# Mutating an antibody Fv against a BON domain-containing protein

The target was a BON domain-containing protein from Pseudomonadota.

Target sequence: MIKPFQDDESATSIGDLSVENSTSAVVISGSLEVTRDKAGLKRARALKQFADAVVEQLEADGDLPDKVATAKAPVEEVDNPFR

Starting VH and VL, each numbered sequentially: VH: QVHLQQSGAELLRPGTSVKMSCKASGYTFTEYLIGWTKQRPGHGLEWIGDINPEDGDTNYNEKFKGKATLTADKSSSTAYMQFSSLTSEDSAIYYCARAKKLPGGYTPFRYWGQGTSVTVSS VL: DIILTQDELSNPVTSGESVSISCRSSKSLYLEFVATRLNWFLQRPGQSPQLLIYLVYLRRSGVSDRFSGSGSGTDFTLEISRVKAEDVGVYYCQQILYLPLTFGGGTKLEIK

Co-folded model of the target and the binder:
Amino acid sequence: MIKPFQDDESATSIGDLSVENSTSAVVISGSLEVTRDKAGLKRARALKQFADAVVEQLEADGDLPDKVATAKAPVEEVDNPFR
Amino acid sequence: QVHLQQSGAELLRPGTSVKMSCKASGYTFTEYLIGWTKQRPGHGLEWIGDINPEDGDTNYNEKFKGKATLTADKSSSTAYMQFSSLTSEDSAIYYCARAKKLPGGYTPFRYWGQGTSVTVSS
Amino acid sequence: DIILTQDELSNPVTSGESVSISCRSSKSLYLEFVATRLNWFLQRPGQSPQLLIYLVYLRRSGVSDRFSGSGSGTDFTLEISRVKAEDVGVYYCQQILYLPLTFGGGTKLEIK
């Protein structure tokens, strides 16, 4: 299981969900079918274990900001007459 | 620590073939795919294809099917690309790079070899 | 095949300025529940491409915070603030969502 936020290159999957690690974010994408059977229970347990790990890392961060600093550029306001 | 070491420069005649190598170290070779990219002066970067060393599964850009053959040797942690029927259009620098394939697509190619220069003289 | 179009910078850039590099995709890279797999690379003269930004806006470890990415759908931008001599090279966008994987044509950054 990847260690959430501890590197920026590890990646794994839970069924058809893709999980990509970063020091600033964990990116989870795709879909996961959880059928009402033993196989679905196994998938649900994997999802819970991963989610618990993410929450644990976030809760352990005593300096959790309101907004993370990322590479995301602000929207450029070109030709804004009201500024 | 992750390192991709490519084979040396090649000077070849038209109509021949070439096999270049990409030796991986610093990680478990079978856990990641190796992709190959062509760069000609003035033509930017073109993805050729990739190989999964675990099972030998390949994906090719249709443009390079029949031209490129990708193989991998688990025991030596080395990926290979062979080009056949060389022409001057094949003169380029060829890079290998490492990524992982997920259900939602590829992870970024984070680690690149130093490139292999191929010159096909007429 | 998805074509990524990058505009040329019309003039060399003055050291210390900010520059924006555009990348336009011939097909939307948005899919519901799928990460937008648009990357930015720098290739310095005589070097291999190096990853700067992935998933539109995530900065690779060790990349300067002067680099930032933005965009969605078909339009993407790499922003470089306080341009330095070490930023000289060719910038490529790449999409890794659809096969075949494709790169933009490149945008050369020069400093006057």

All structures and binding outcomes here came from prediction, and none was measured.

## Trial 1: VL A35V and Y57S

Following VL A35V and Y57S, the complex was predicted to be about as stable, so the starting design remained the parent, the design to beat. In CDR-L1, alanine had grazed target V27 and S29, whereas the larger valine packed against S29. In CDR-L2, tyrosine had rested on target K72 and shared a backbone hydrogen bond with A71, but serine only brushed A71. VL S70 also lost its packing on target A73. These changes either balanced out or mattered little.

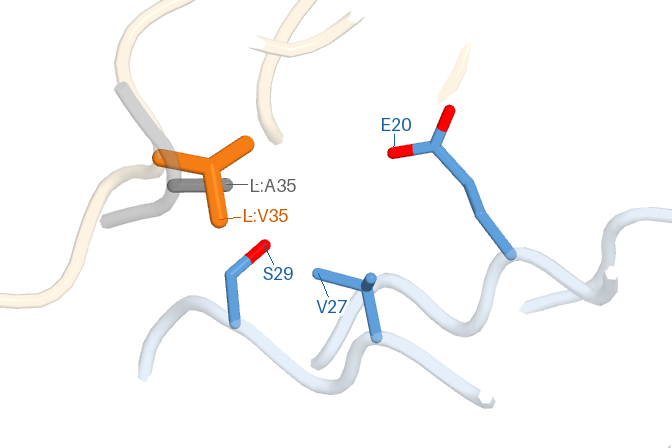
VL A35V, with the old side chain in gray, the new one in orange, and target E20, V27 and S29 in blue. The close-ups each come from a single predicted structure, whose polar contacts are dashed; the text counts only contacts that most of the models share.

## Trial 2: VL L58T and R60K

Once VL L58T and R60K were in the sequence, predicted affinity was lower, and both were dropped. These CDR-L2 residues had made only glancing contacts, L58 with target S22, S24, A25, V27 and A71, and R60 with target D8. The mutant could not be placed reliably on the target, so contacts offered no explanation.

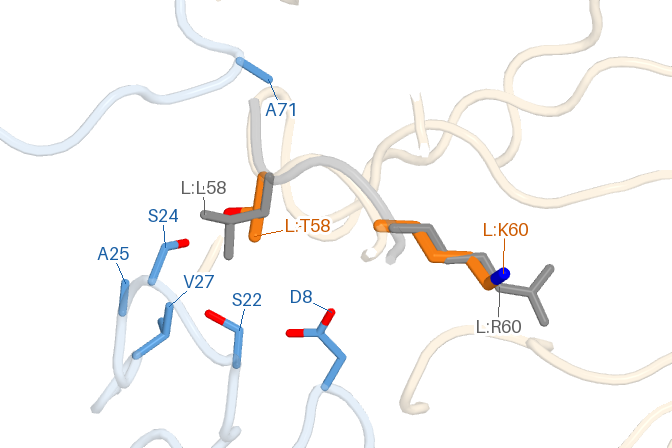
VL L58T and R60K with target D8, S22, S24, A25, V27 and A71.

## Trial 3: VL Y57S

The binder with VL Y57S alone matched the parent in predicted binding and was not kept. The tyrosine's contacts with target A71 and K72 gave way to faint ones with T70 and K72. The binder shifted, and VL S68 and S70 stopped packing on target A71 and A73, suggesting that this region contributed little.

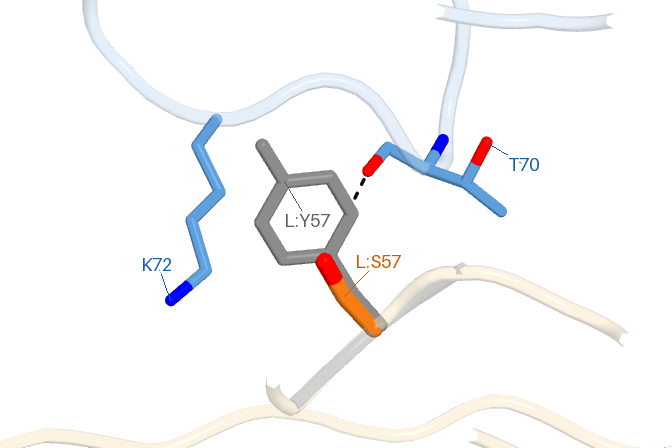
VL Y57S with target T70 and K72, the old binder laid onto the new pose.

## Trial 4: VH P103H

Following VH P103H in CDR-H3, the modelled complex was less stable, and proline stayed. It had lain against target S13 and D16, while histidine kept only D16. Proline's compact ring also restricts the backbone, so both fit and loop shape may have suffered.

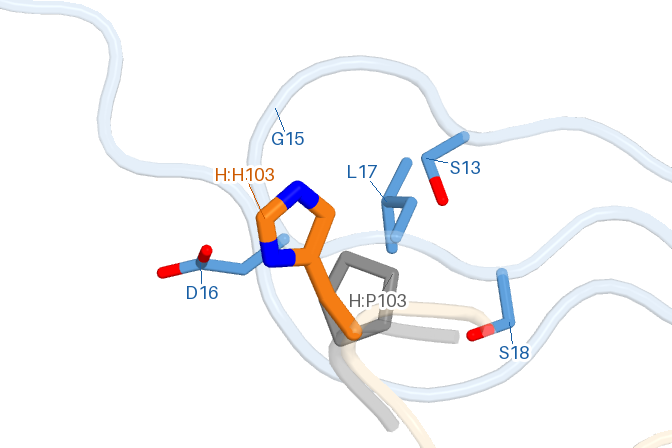
VH P103H with target S13, G15, D16, L17 and S18.

## Trial 5: VH P103G and VL Y57S

With VH P103G and VL Y57S in place, computed affinity fell, and the parent stood. Glycine traded proline's packing on target S13 and D16 for a backbone hydrogen bond to S18, while VL S57 kept the backbone bond with target A71. Elsewhere, VL R37 gained a hydrogen bond to target S29, and VL F33 lost its packing on target G30. Since Y57S alone had been neutral, losing the proline ring was the likelier cause.

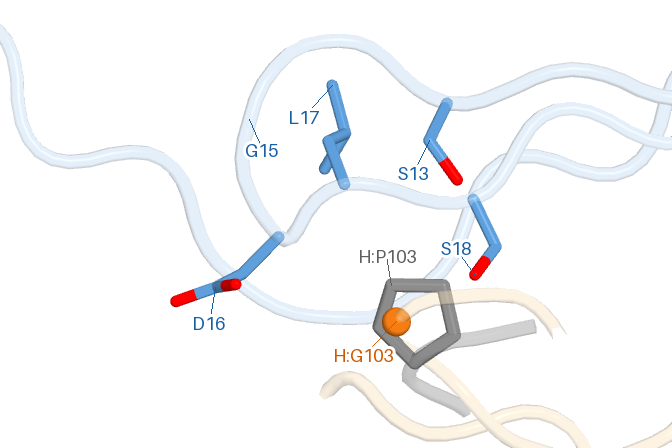
VH P103G with target S13, G15, D16, L17 and S18.

## Trial 6: VL Y54W and L101F

The binder with VL Y54W and L101F was predicted to outbind the parent and took its place. At framework position 54, tyrosine had hydrogen-bonded to the backbone of target D8. Tryptophan, with no hydroxyl but a broader ring system, instead lay against target E20 and N21. Position 101, in CDR-L3, made no lasting target contact before or after. The new packing was a plausible explanation, but neither mutation was tested alone.

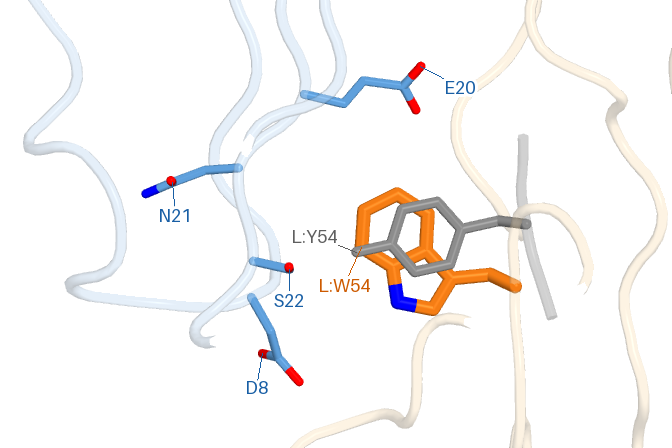
VL Y54W with target D8, E20, N21 and S22.

## Trial 7: VL S28N and Y30H

Following VL S28N and Y30H, predicted stability was about equal, and neither was retained. These CDR-L1 positions had no consistent hold on the target with either old or new side chains, which probably explained their tolerance.

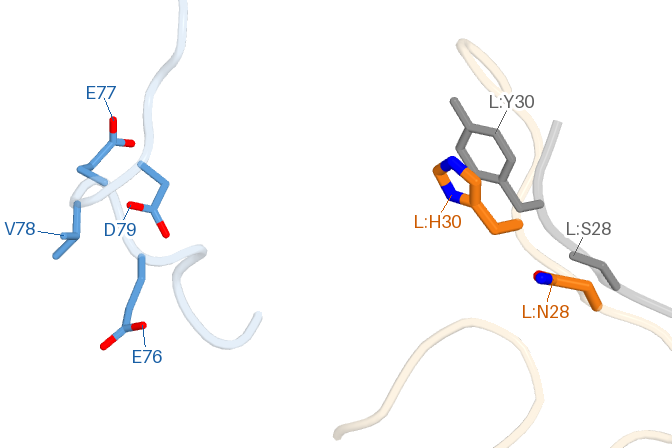
VL S28N and Y30H with target E76, E77, V78 and D79.

## Trial 8: VL Y30T and R37E

Once VL Y30T and R37E were in CDR-L1, expected affinity was lower, and the pair was discarded. Position 30 went from no stable contact to grazing target V75. Arginine at 37 had formed a salt bridge with target E20, whereas glutamate put two negative charges close together, and the binder moved. Replacing attraction with repulsion probably drove the loss, although R37E was not isolated.

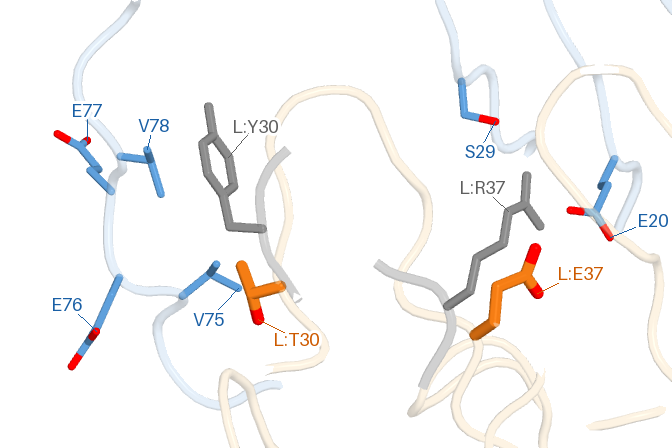
VL Y30T and R37E with target E20, S29 and V75 to V78.

## Trial 9: VH P103I and VL R37K

The binder with VH P103I and VL R37K was predicted to underperform the parent by a wide margin and was set aside. Lysine preserved the salt bridge with target E20. Isoleucine, however, lost proline's packing on target S13 and D16, only skimming G15, D16 and S18, and VH L102 stopped packing on target E20. New contacts from VL I53, Y57 and R59 around target T70 and A71 did not compensate. A disturbed CDR-H3 would fit the earlier proline replacements, though the shorter lysine may also have contributed.

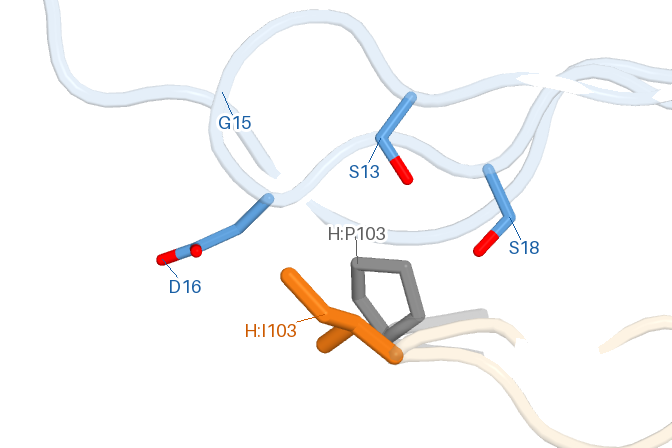
VH P103I with target S13, G15, D16 and S18.

## Trial 10: VH G105V

Following VH G105V, the computed complex was more stable, and this design became the parent. The CDR-H3 glycine had made no lasting contact, and valine itself only brushed target S18 and S29. The larger changes lay around it. The backbone hydrogen bond to target S18 passed from VH G104 to P103, VH T107 settled against target E20, and the backbone of VL A35 bonded to target S29. Branched valine allows fewer backbone shapes than glycine, so it may have helped by positioning its neighbours.

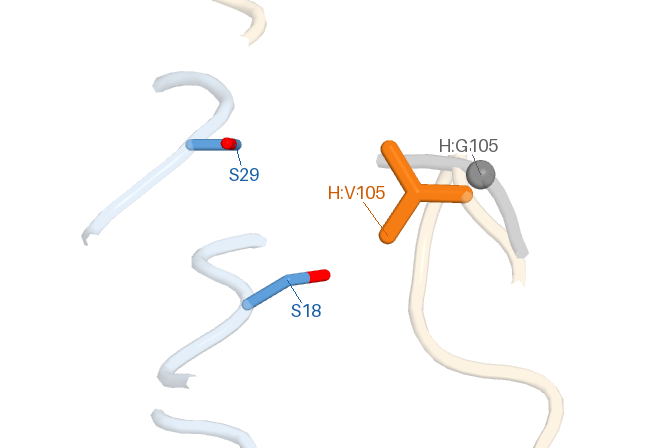
VH G105V with target S18 and S29.

## Trial 11: VL V34I

With VL V34I in the sequence, predicted affinity was essentially unchanged, and valine stayed. Isoleucine's extra carbon turned a light touch between CDR-L1 and target S29 into packing, apparently too small a gain to matter.

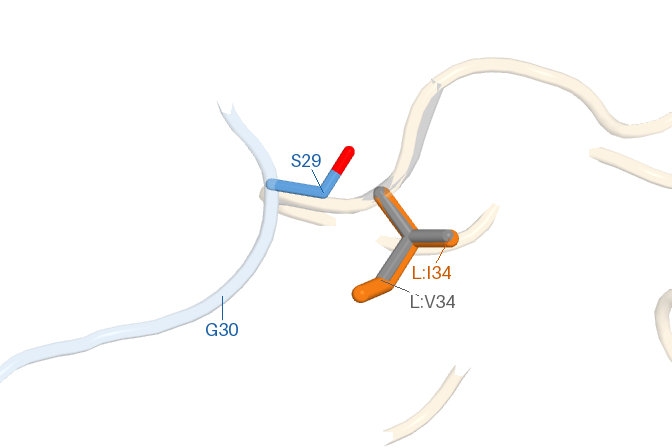
VL V34I with target S29 and G30, the old binder laid onto the new pose.

## Trial 12: VH L102F

The binder with VH L102F fell short of the parent in modelled binding and was rejected. This CDR-H3 leucine had packed against target A11, T12 and S18, and phenylalanine added S13. However, VH K100 lost its hydrogen bond to the backbone of target A11, and VH P103 lost both its packing on target S13 and its bond to S18. The bulky ring seemed to gain contact at its neighbours' expense.

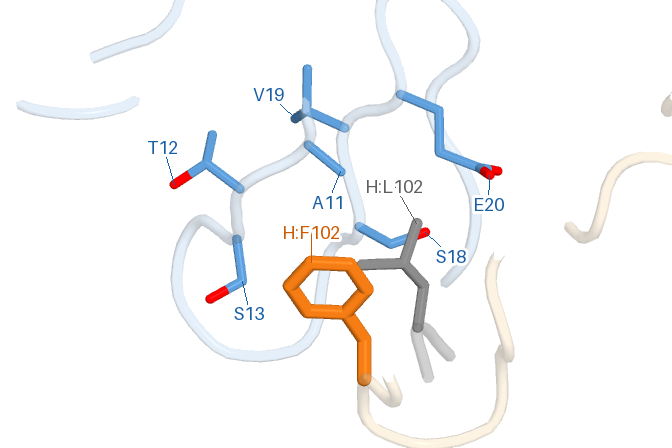
VH L102F with target A11, T12, S13, S18, V19 and E20.

## Trial 13: VL E32P

Following VL E32P, the complex was predicted to be about as stable, leaving the parent in place. Neither residue engaged the target steadily, and this part of CDR-L1 appeared to tolerate both the lost charge and a stiffer backbone.

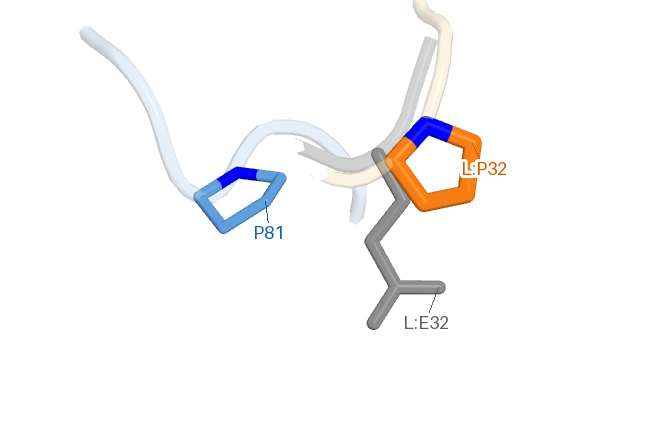
VL E32P with target P81.

## Trial 14: VH Y106L

Once VH Y106L was introduced, computed affinity was much the same, and the mutation was not kept. Tyrosine had only grazed target E20, and leucine made no persistent contact. Despite its place in CDR-H3, the aromatic ring seemed dispensable.

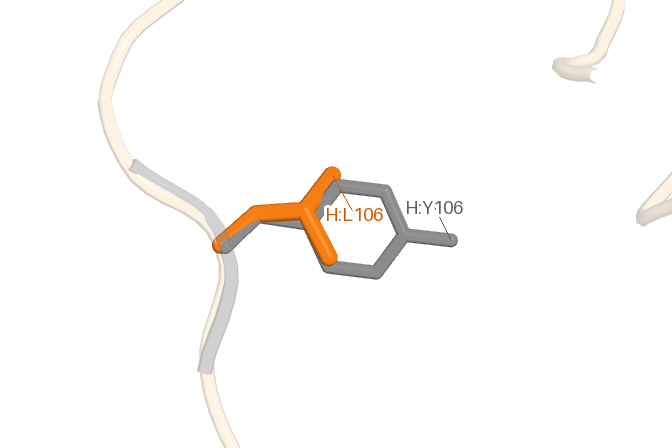
VH Y106L, with no target residue close enough to be drawn.

## Trial 15: VL V34I and Y57E

The binder with VL V34I and Y57E was predicted to match the parent and did not replace it. Isoleucine again firmed up the contact with target S29. Glutamate merely skimmed target T70, A71 and K72, where tyrosine had packed on the latter two. No salt bridge with K72 appeared, despite the opposite charges.

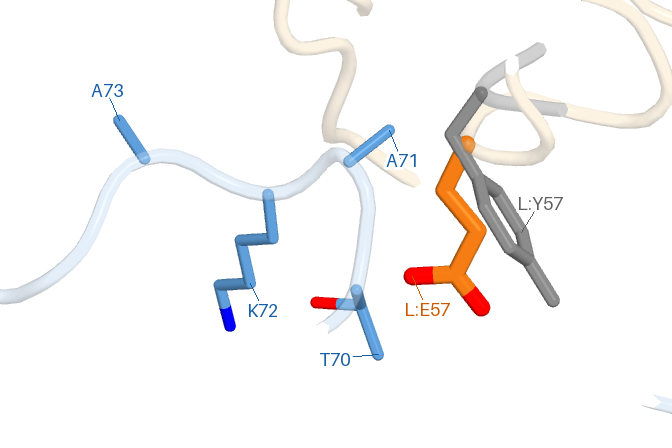
VL Y57E with target T70, A71, K72 and A73.

## Trial 16: VL Y57E

Following VL Y57E alone, modelled stability was again about equal, and the parent stood. Packing on target A71 and K72 vanished, and glutamate found no steady partner. As with serine, giving up the tyrosine's contacts seemed to cost little.

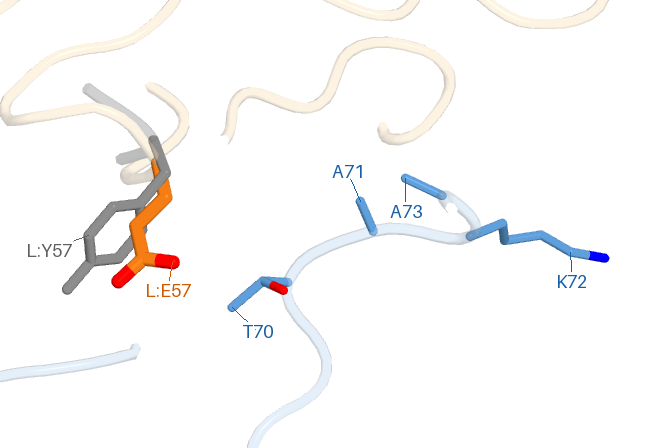
VL Y57E with target T70, A71, K72 and A73.

## The design with VH G105V, VL Y54W and VL L101F

The best design overall carried these three mutations. It was predicted to bind far better than the starting design, with moderate confidence in the modelled interface.

Final sequence: VH: QVHLQQSGAELLRPGTSVKMSCKASGYTFTEYLIGWTKQRPGHGLEWIGDINPEDGDTNYNEKFKGKATLTADKSSSTAYMQFSSLTSEDSAIYYCARAKKLPGVYTPFRYWGQGTSVTVSS VL: DIILTQDELSNPVTSGESVSISCRSSKSLYLEFVATRLNWFLQRPGQSPQLLIWLVYLRRSGVSDRFSGSGSGTDFTLEISRVKAEDVGVYYCQQILYLPFTFGGGTKLEIK

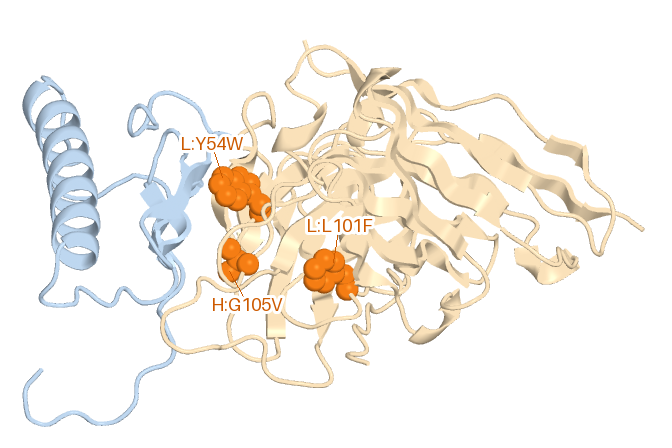
The whole final complex, with the target in pale blue, the binder in pale orange and the side chains that differ from the start as orange spheres.

## What the predictions favored

The predictions favored a closely fitted CDR-H3 against target A11 to E20, with leucine at VH 102, proline at 103 and valine at 105. Around target E20, they favored a positive charge at VL 37, with arginine the safest choice, and the broad ring of VL W54, tested only alongside VL F101.

Other contacts were present but never probed by mutation. VH K100 bonded to target A11, while VH R110, VH Y111 and VL S61 held target D8 and E9. VL L55 met target V27, and VL F33 met target G30.

The changes to avoid were replacing VH P103, putting a bulky aromatic at VH 102, setting an acid opposite target E20, and combining VL L58T with R60K. The substitutions tried at VL 28, 32, 34, 35 and 57 and at VH 106 made little predicted difference, as did VL Y30H. Added contact was no guarantee of better predicted binding, especially when it disturbed the fit of CDR-H3.